# Mutating a minibinder against a helix-turn-helix domain-containing protein

Target, a helix-turn-helix domain-containing protein: MTQDWYSIEQVAERLGLHVATVRGYVRDGRLNAVRIGKQYRVARADFEALTGRPADPGERERRLDVSAVLDVDGIDAETADRITTLLNGLPTGPRGKPVLHLHAVHDAERARLKVLTTGEARATAEVLRLVAALVEEETA

Starting binder: SKLEYVKEQKEKLKKVRKVAERDMGDDEKIMKQLDKQEKFLDDVENDEDDEFDEDDVKDTVWSLAMALARKIYAYAERKKAQQ

Computed backbone of the complex, before any changes:
């Protein structure tokens, strides 16, 4: 069964609001809800009317996110600096756009560079490809 | 704020240009891309009429940065092939 009903908690999560705020909307009549016992249920149509957007993004928009750790062994300081500087030059995207979160940690003692990344899959793949190419250069 | 974001992006771009000039200075496409990014940031900074929307600025900076990344990737692949 598709999800035609949402809890107050689910509405709050989808809107990025505190649960108390959403309960206030129900009390004020800004959001229609059906009370079943002590619980409120919000129909999909009523949630969509509040936001002007589809309530279930899984029906229209899918996201594929990646969390990855890259370990580069045997890296010299110059190559590590090049990679780190180029990656740090990448902005995080605005809300609702592909977003990359990158953090590079260089352990010079072990000659290792770690790159921690989370983000939208296609943008992450471009970064992984770039890092691999920079590591494969002879100066690396 | 929009201006604070632009200043932050300009500082990042200075560091990227230093590395690119050192290691990739023979590639005109990379240098032109950096020039384009700097010009865009300057145009936003000098926007006295506040005609640039902050979200549009961030979208443009993102697109320009990814275009640079693709050019750097292409450069690295060409150097590898010339070995």
């Amino acid at each position: 069964m598709t999800q035609d009903w949402y809890s107050i908690e689910q509405v709050a999560e989808r809107l990025g609001l505190h649960v108390a705020t959403v309960r206030g909307y129900v009390r004020d009549g800004r959001l229609n809800a059906v009370r079943i016992g002590k619980q409120y249920r919000v129909a999909r149509a009523d949630f969509e009317a509040l936001t002007g957007r589809p309530a279930d993004p899984g029906e229209r928009e899918r996201r594929l996110d990646v969390s990855a750790v890259l370990d580069v062994d045997g890296i010299d300081a110059e190559t590590a600096d090049r990679i780190t500087t180029l990656l740090n030059g990448l902005p995080t995207g605005p809300r609702g756009k592909p977003v990359l979160h990158l953090h590079a940690v260089h352990d010079a003692e072990r000659a290792r560079l770690k790159v921690l990344t989370t983000g939208e899959a296609r943008a992450t793949a471009e970064v992984l490809r770039l890092v691999a190419a920079l590591v494969e250069e002879e100066t690396a | 704020s929009k201006l604070e974001y632009v200043k932050e992006q300009k500082e990042k771009l200075k560091k990227v240009r230093k590395v690119a000039e050192r290691d990739m200075g023979d590639d005109e496409k990379i240098m032109k891309q950096l020039d384009k990014q700097e010009k865009f940031l300057d145009d936003v900074e000098n926007d006295e009429d506040d005609e640039f929307d902050e979200d549009d600025v961030k979208d443009t900076v993102w697109s320009l940065a990814m275009a640079l990344a693709r050019k750097i990737y292409a450069y690295a692949e060409r150097k590898k092939a010339q070995q």

All structures here are computed models, and the binding outcomes drawn from them are predictions rather than measurements.

## Trial 1: K12Y, V61H, Y73W

Introducing K12Y, V61H and Y73W greatly reduces predicted binding. In the starting binder, K12 lies against target G89, V61 against target P91, and Y73 against target R129, L130 and A133. The bulkier replacements may crowd these sites, but the variant cannot be placed reliably on the target.

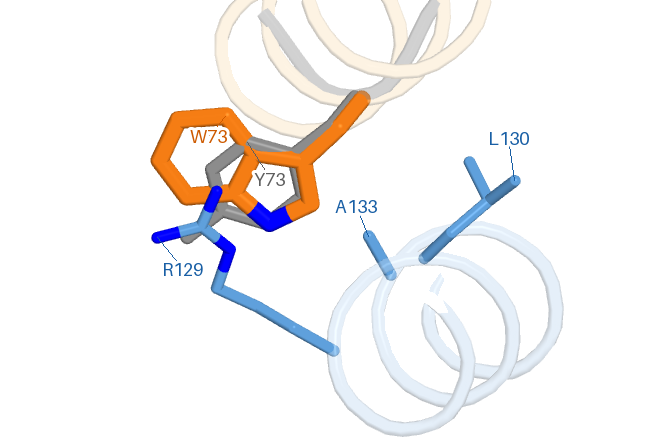
Y73W overlaid on the earlier pose, with the old side chain gray, the new one orange, and target R129, L130 and A133 blue. Here and below, any dashes link polar atoms that lie close in one sampled model; the discussion ignores those that don't recur across predictions.

## Trial 2: A69V, Y73E

With A69V and Y73E, predicted binding improves. On binder helix 3, A69 only grazes target L90 and L130, whereas valine packs against L130. Glutamate gives up the tyrosine's contacts with target L130 and A133 but forms a salt bridge with R129. Binder K79 also pairs with target E137. Fuller packing and complementary charge may both contribute, and both mutations are carried forward.

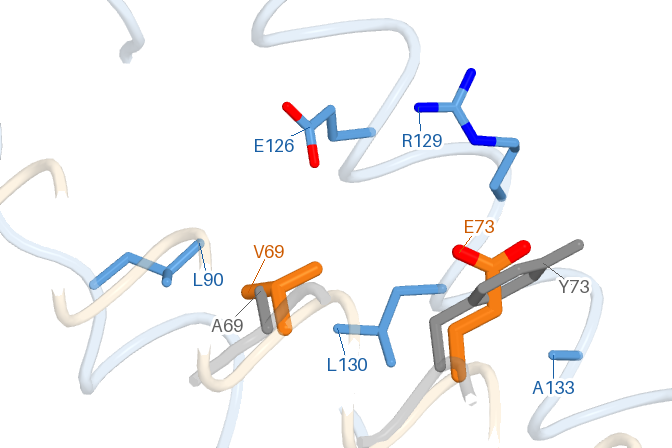
Y73E and A69V beside target L90, E126, R129, L130 and A133.

## Trial 3: I72Q, K80R

I72Q and K80R leave predicted binding far below that of the best design so far. Binder I72 had rested against target L86 and L130, and binder K80 had paired with target E136. Without a dependable model of the new complex, the loss cannot be assigned to either mutation.

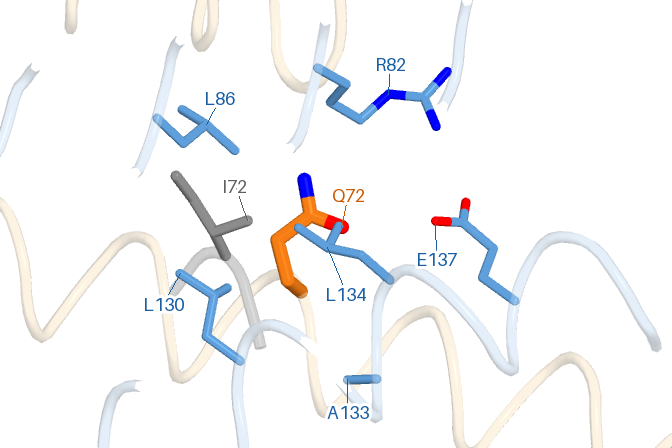
I72Q overlaid on the earlier pose, near target L86, L130 and L134.

## Trial 4: D23R, E73W, Q83Y

Combining D23R, E73W and Q83Y sharply reduces predicted binding. Arginine at binder position 23 turns a salt bridge with target R82 into a meeting of like charges. Tryptophan touches target R129 and L130 but cannot form a salt bridge, and the terminal tyrosine loosens contact with target A140. Losing the charge pairs is a plausible cause.

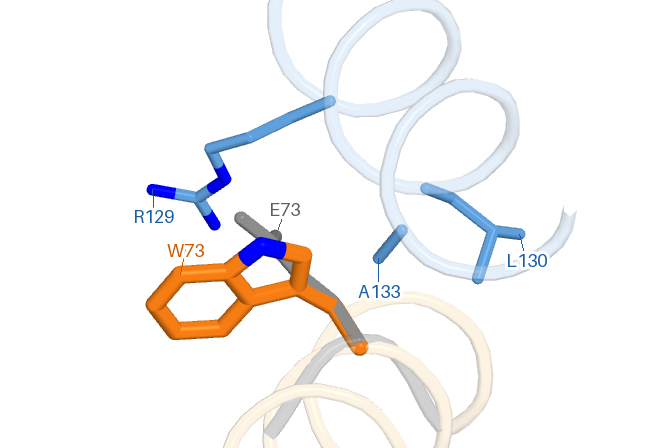
E73W near target R129, L130 and A133, with the old binder overlaid on the new pose.

## Trial 5: V19Y, R22H, V61I

After V19Y, R22H and V61I, predicted binding is greatly reduced. On binder helix 1, tyrosine gains a hydrogen bond to target D81 but loses valine's packing against R82, while histidine drops the salt bridge to D81. Isoleucine still meets target P91. Binder D59 also separates from target R95, so the cost may be spread across the interface.

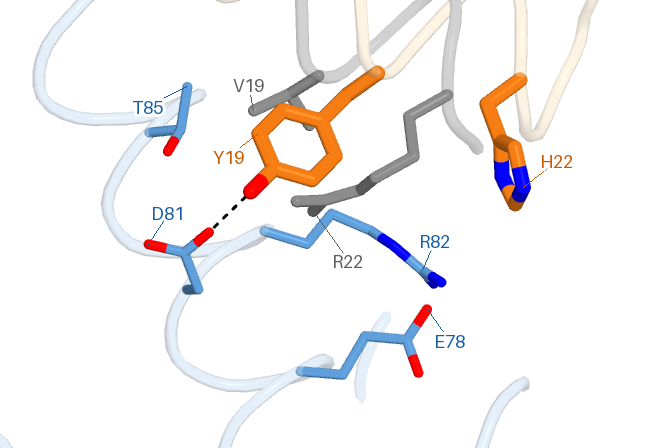
V19Y and R22H beside target E78, D81, R82 and T85.

## Trial 6: D23Q, Y75K

D23Q with Y75K strongly reduces predicted binding, and no trustworthy pose emerges. Binder Y75 had only brushed target E137, whereas binder D23 had a salt bridge with target R82. Neutralizing that aspartate is the likelier cause, though it is not tested alone.

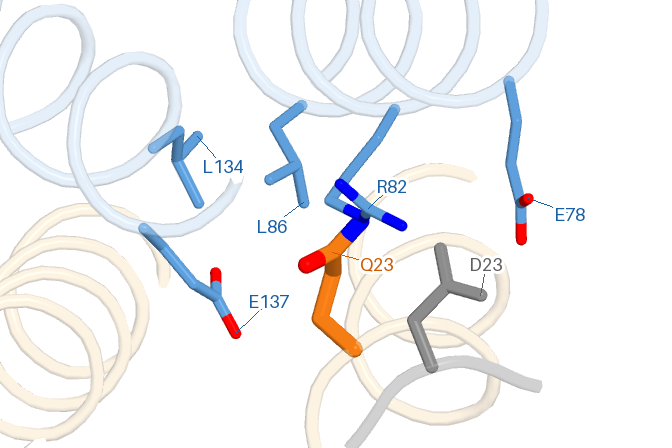
D23Q overlaid on the earlier pose, near target E78 and R82.

## Trial 7: D55T, R70A

D55T and R70A bring a large reduction in predicted binding. Threonine loses a faint contact with target R95, and alanine removes the salt bridge to target E126. Binder K79 also loses its pairing with target E137, suggesting weaker electrostatic support along helix 3.

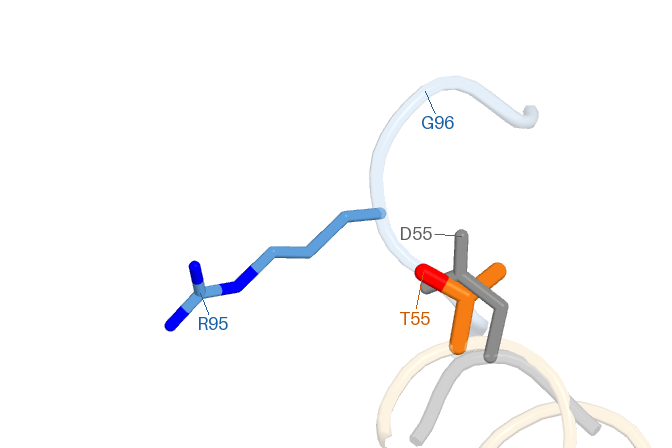
D55T near target R95 and G96.

## Trial 8: G25S, I72Q, A76L

Together, G25S, I72Q and A76L improve predicted binding. Leucine keeps alanine's contacts with target A133 and E137 and also reaches L134. Glutamine retains target L130 but loses L86, which binder V19 now touches. The serine, in a loop, makes no lasting contact.

Leucine's longer hydrophobic reach is a reasonable explanation, although its effect is not isolated. I72Q also appeared in trial 3, so a mutation can fare differently in different company. All three are carried forward.

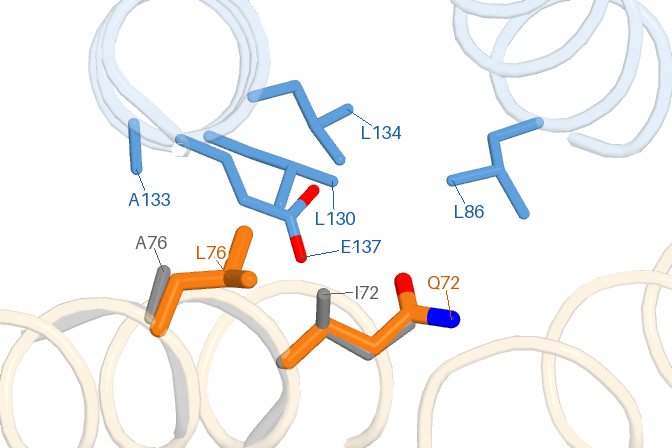
A76L and I72Q near target L86, L130, A133, L134 and E137, with the old binder overlaid on the new pose.

## Trial 9: R22Q, D50W

R22Q and D50W greatly reduce predicted binding relative to the best design so far. Glutamine removes a like charge near target R82, and tryptophan, in a binder loop, grazes target T21, outside the main site. The binder shifts, and its D56 and D59 lose contacts with target R95, which may outweigh any relief from repulsion.

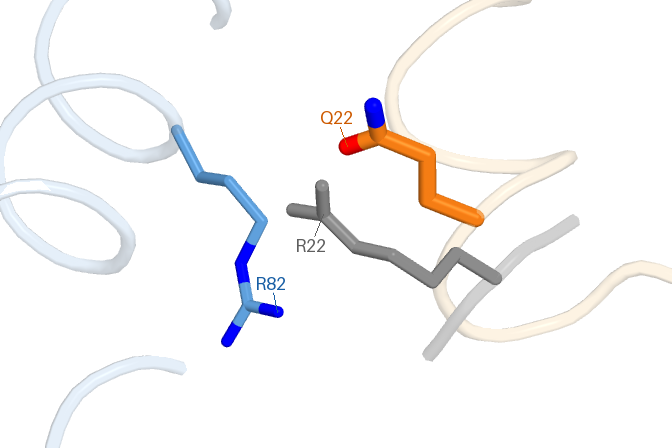
R22Q beside target R82.

## Trial 10: F52S, E77D

With F52S and E77D, predicted binding is reduced. The shorter acid no longer sits near the like charge of target E136, and binder position 52 has no stable contact before or after. Interactions with target R95 are lost, which the local contacts do not explain.

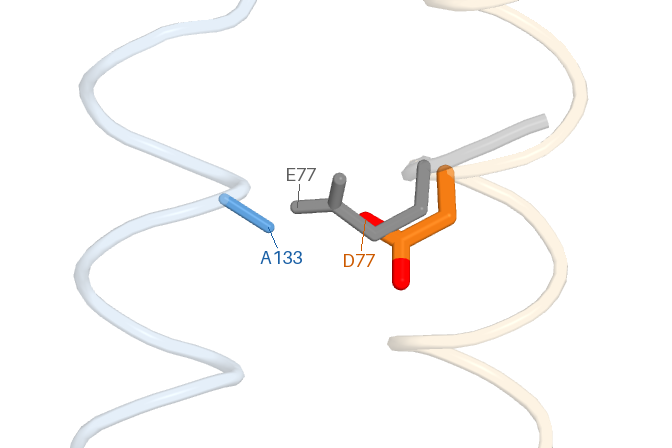
E77D near target A133.

## Trial 11: K58T, V61L

K58T and V61L reduce predicted binding steeply. Both face a target loop: threonine meets G93 where lysine met P94, and leucine stays against P91. The binder moves and loses contacts with target R95, suggesting that this loop is sensitive to side-chain shape.

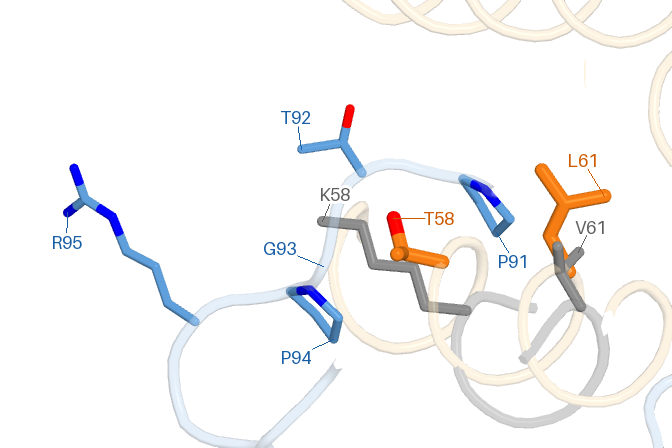
K58T and V61L beside target P91 through R95.

## Trial 12: K12Y, R22K, D56K

The mutations K12Y, R22K and D56K reduce predicted binding. Tyrosine adds a hydrogen bond to the backbone of target L86 and packing against L90, while binder K22 pairs with target E78. Binder position 56, now positive, trades target R95 for E13 as the pose shifts. The new contacts apparently do not make up for those lost.

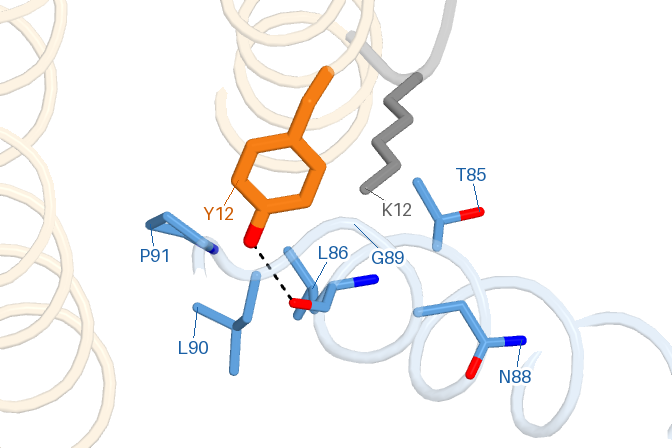
K12Y near target L86, G89 and L90.

## Trial 13: Q9Y, M24I, E77Y

With Q9Y, M24I and E77Y, predicted binding is much reduced and the binder's placement becomes uncertain. Binder Q9 and M24 had only skimmed target P91 and L134, respectively, and binder E77 lay near target E136. These marginal contacts do not explain the result.

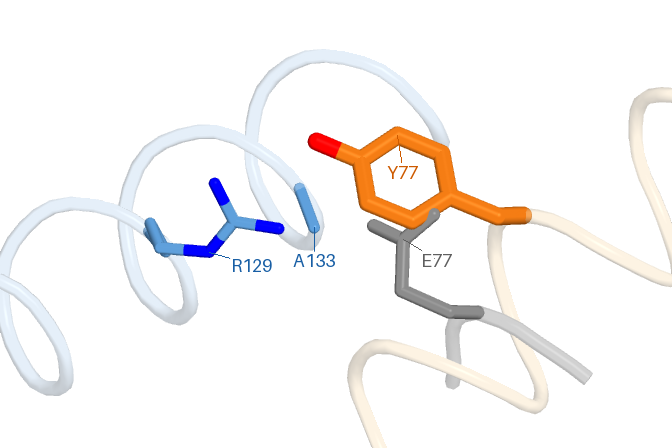
E77Y near target R129 and A133.

## Trial 14: D56L, L76P

D56L and L76P severely reduce predicted binding, leaving no reliable complex. Leucine cannot replace aspartate's salt bridge to target R95. Proline, which lacks a backbone amide hydrogen, probably disturbs binder helix 3 where it meets target A133, L134 and E137.

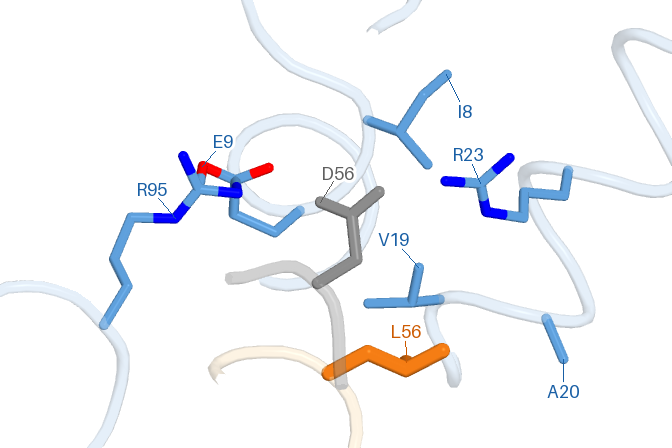
D56L overlaid on the earlier pose, near target R23 and R95.

## Trial 15: K36N, V61D, E77Q

Following K36N, V61D and E77Q, predicted binding is greatly reduced and the pose is unresolved. Binder K36 had no persistent contact, and E77 merely neighbored target E136. V61D is the natural suspect, since it puts a charge where valine covered the nonpolar ring of target P91.

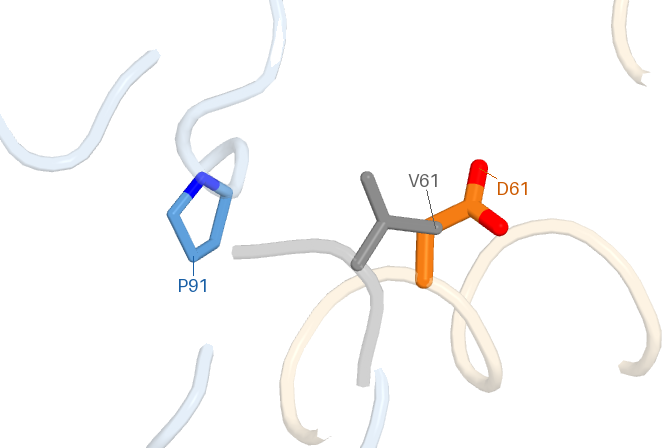
V61D beside target P91.

## Trial 16: R22D, D59K, E77R

The charge reversals R22D, D59K and E77R strongly reduce predicted binding. Binder D22 and R77 gain no steady pairing with target R82 or E136. Binder D59 had held target R95 through packing, a salt bridge and a backbone hydrogen bond, whereas lysine just brushes target P94 in a shifted pose. That exchange probably accounts for much of the loss.

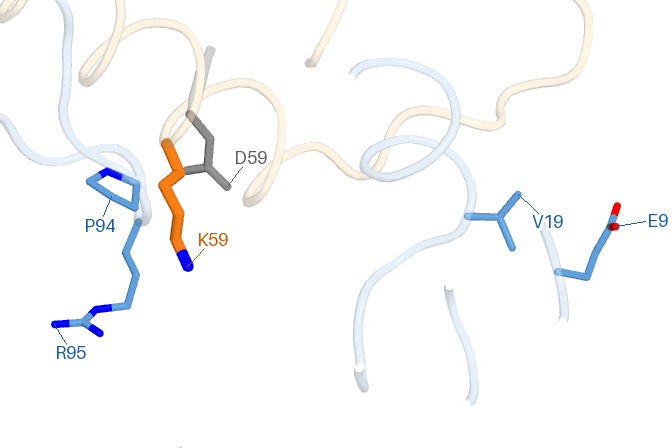
D59K near target P94 and R95.

## Trial 17: K58S, L64I

K58S and L64I give reduced predicted binding. Lysine had lain against target P94, but the short serine scarcely reaches that loop, and binder position 64 stays clear of the target. The binder shifts and loses contacts with target R95, as in trial 11, so the long lysine may help position it.

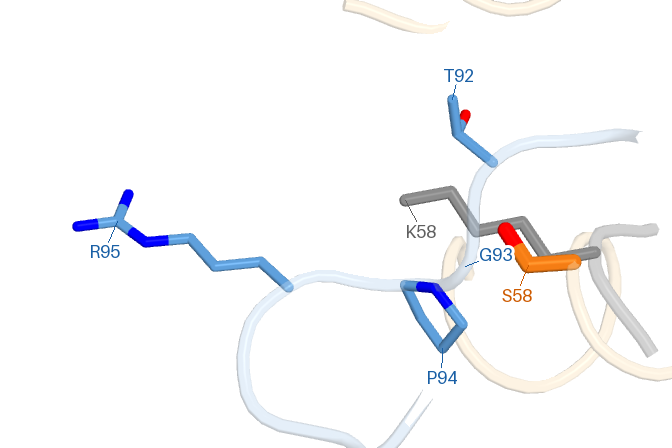
K58S beside target T92, G93, P94 and R95.

## Trial 18: D50S, E51D

D50S and E51D leave predicted binding essentially unchanged. Neither binder loop position engages the target steadily before or after, which fits the neutral result. The mutations are not kept.

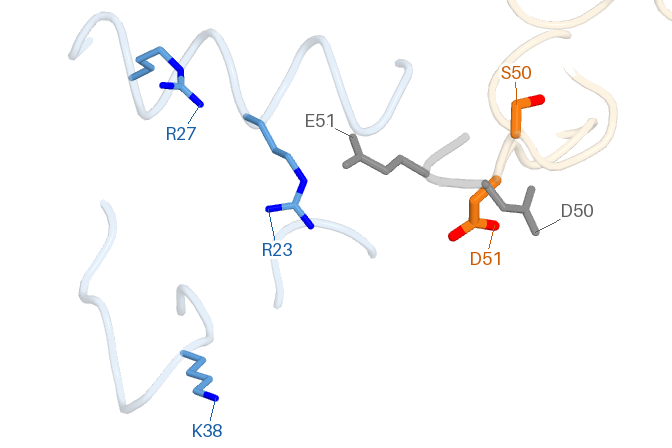
D50S and E51D with target R23, R27 and K38.

## Trial 19: K29E, D53E, V69P

K29E, D53E and V69P greatly reduce predicted binding, and the complex cannot be modeled with confidence. Of these binder residues, only V69 had steady contacts, with target E126 and L130. A proline there probably distorts the middle of helix 3.

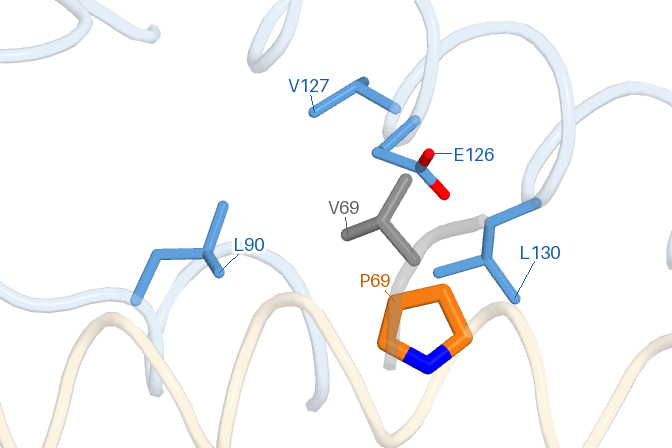
V69P near target L90, E126, V127 and L130.

## What this target wants from a binder

The best design overall comes from trial 8 and carries G25S, A69V, I72Q, Y73E and A76L. Its interface is modeled confidently, and its predicted binding is greatly improved over the start.

Final binder: SKLEYVKEQKEKLKKVRKVAERDMSDDEKIMKQLDKQEKFLDDVENDEDDEFDEDDVKDTVWSLAMALVRKQEAYLERKKAQQ

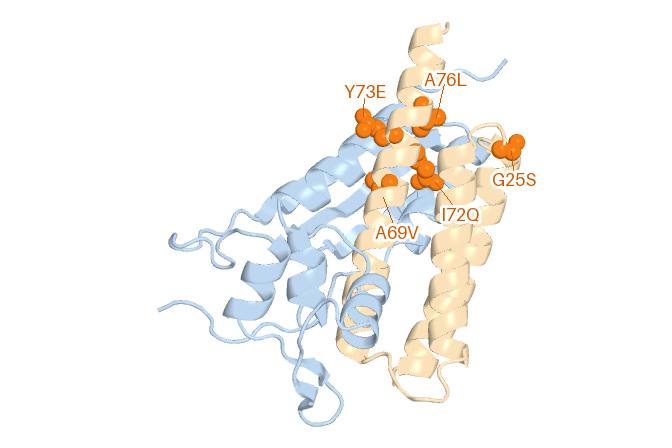
The final complex, with the target pale blue, the binder pale orange and the mutated side chains as orange spheres.

The predictions favor nonpolar side chains on binder helix 3, with valine at 69 against target L130 and leucine at 76 reaching target L134. Glutamine is acceptable at 72 alongside that leucine. Complementary charges border this patch: binder R70, E73, K79 and K80 pair with target E126, R129, E137 and E136, respectively. On helix 1, binder V16 and V19 cover target L86, and an acid at 23 meets target R82.

At the target loop from P91 to R95, the models favor a binder with a compact valine at 61, a long lysine at 58, and acids at 56 and 59 to hold R95. Binder W62 spreads across this loop, although no trial tests it.

Because the mutations come in groups, these preferences remain inferences. The predictions argue against prolines in helix 3, extra bulk or charge at 61, and removing the acids that face the target's arginines, even when new contacts form elsewhere.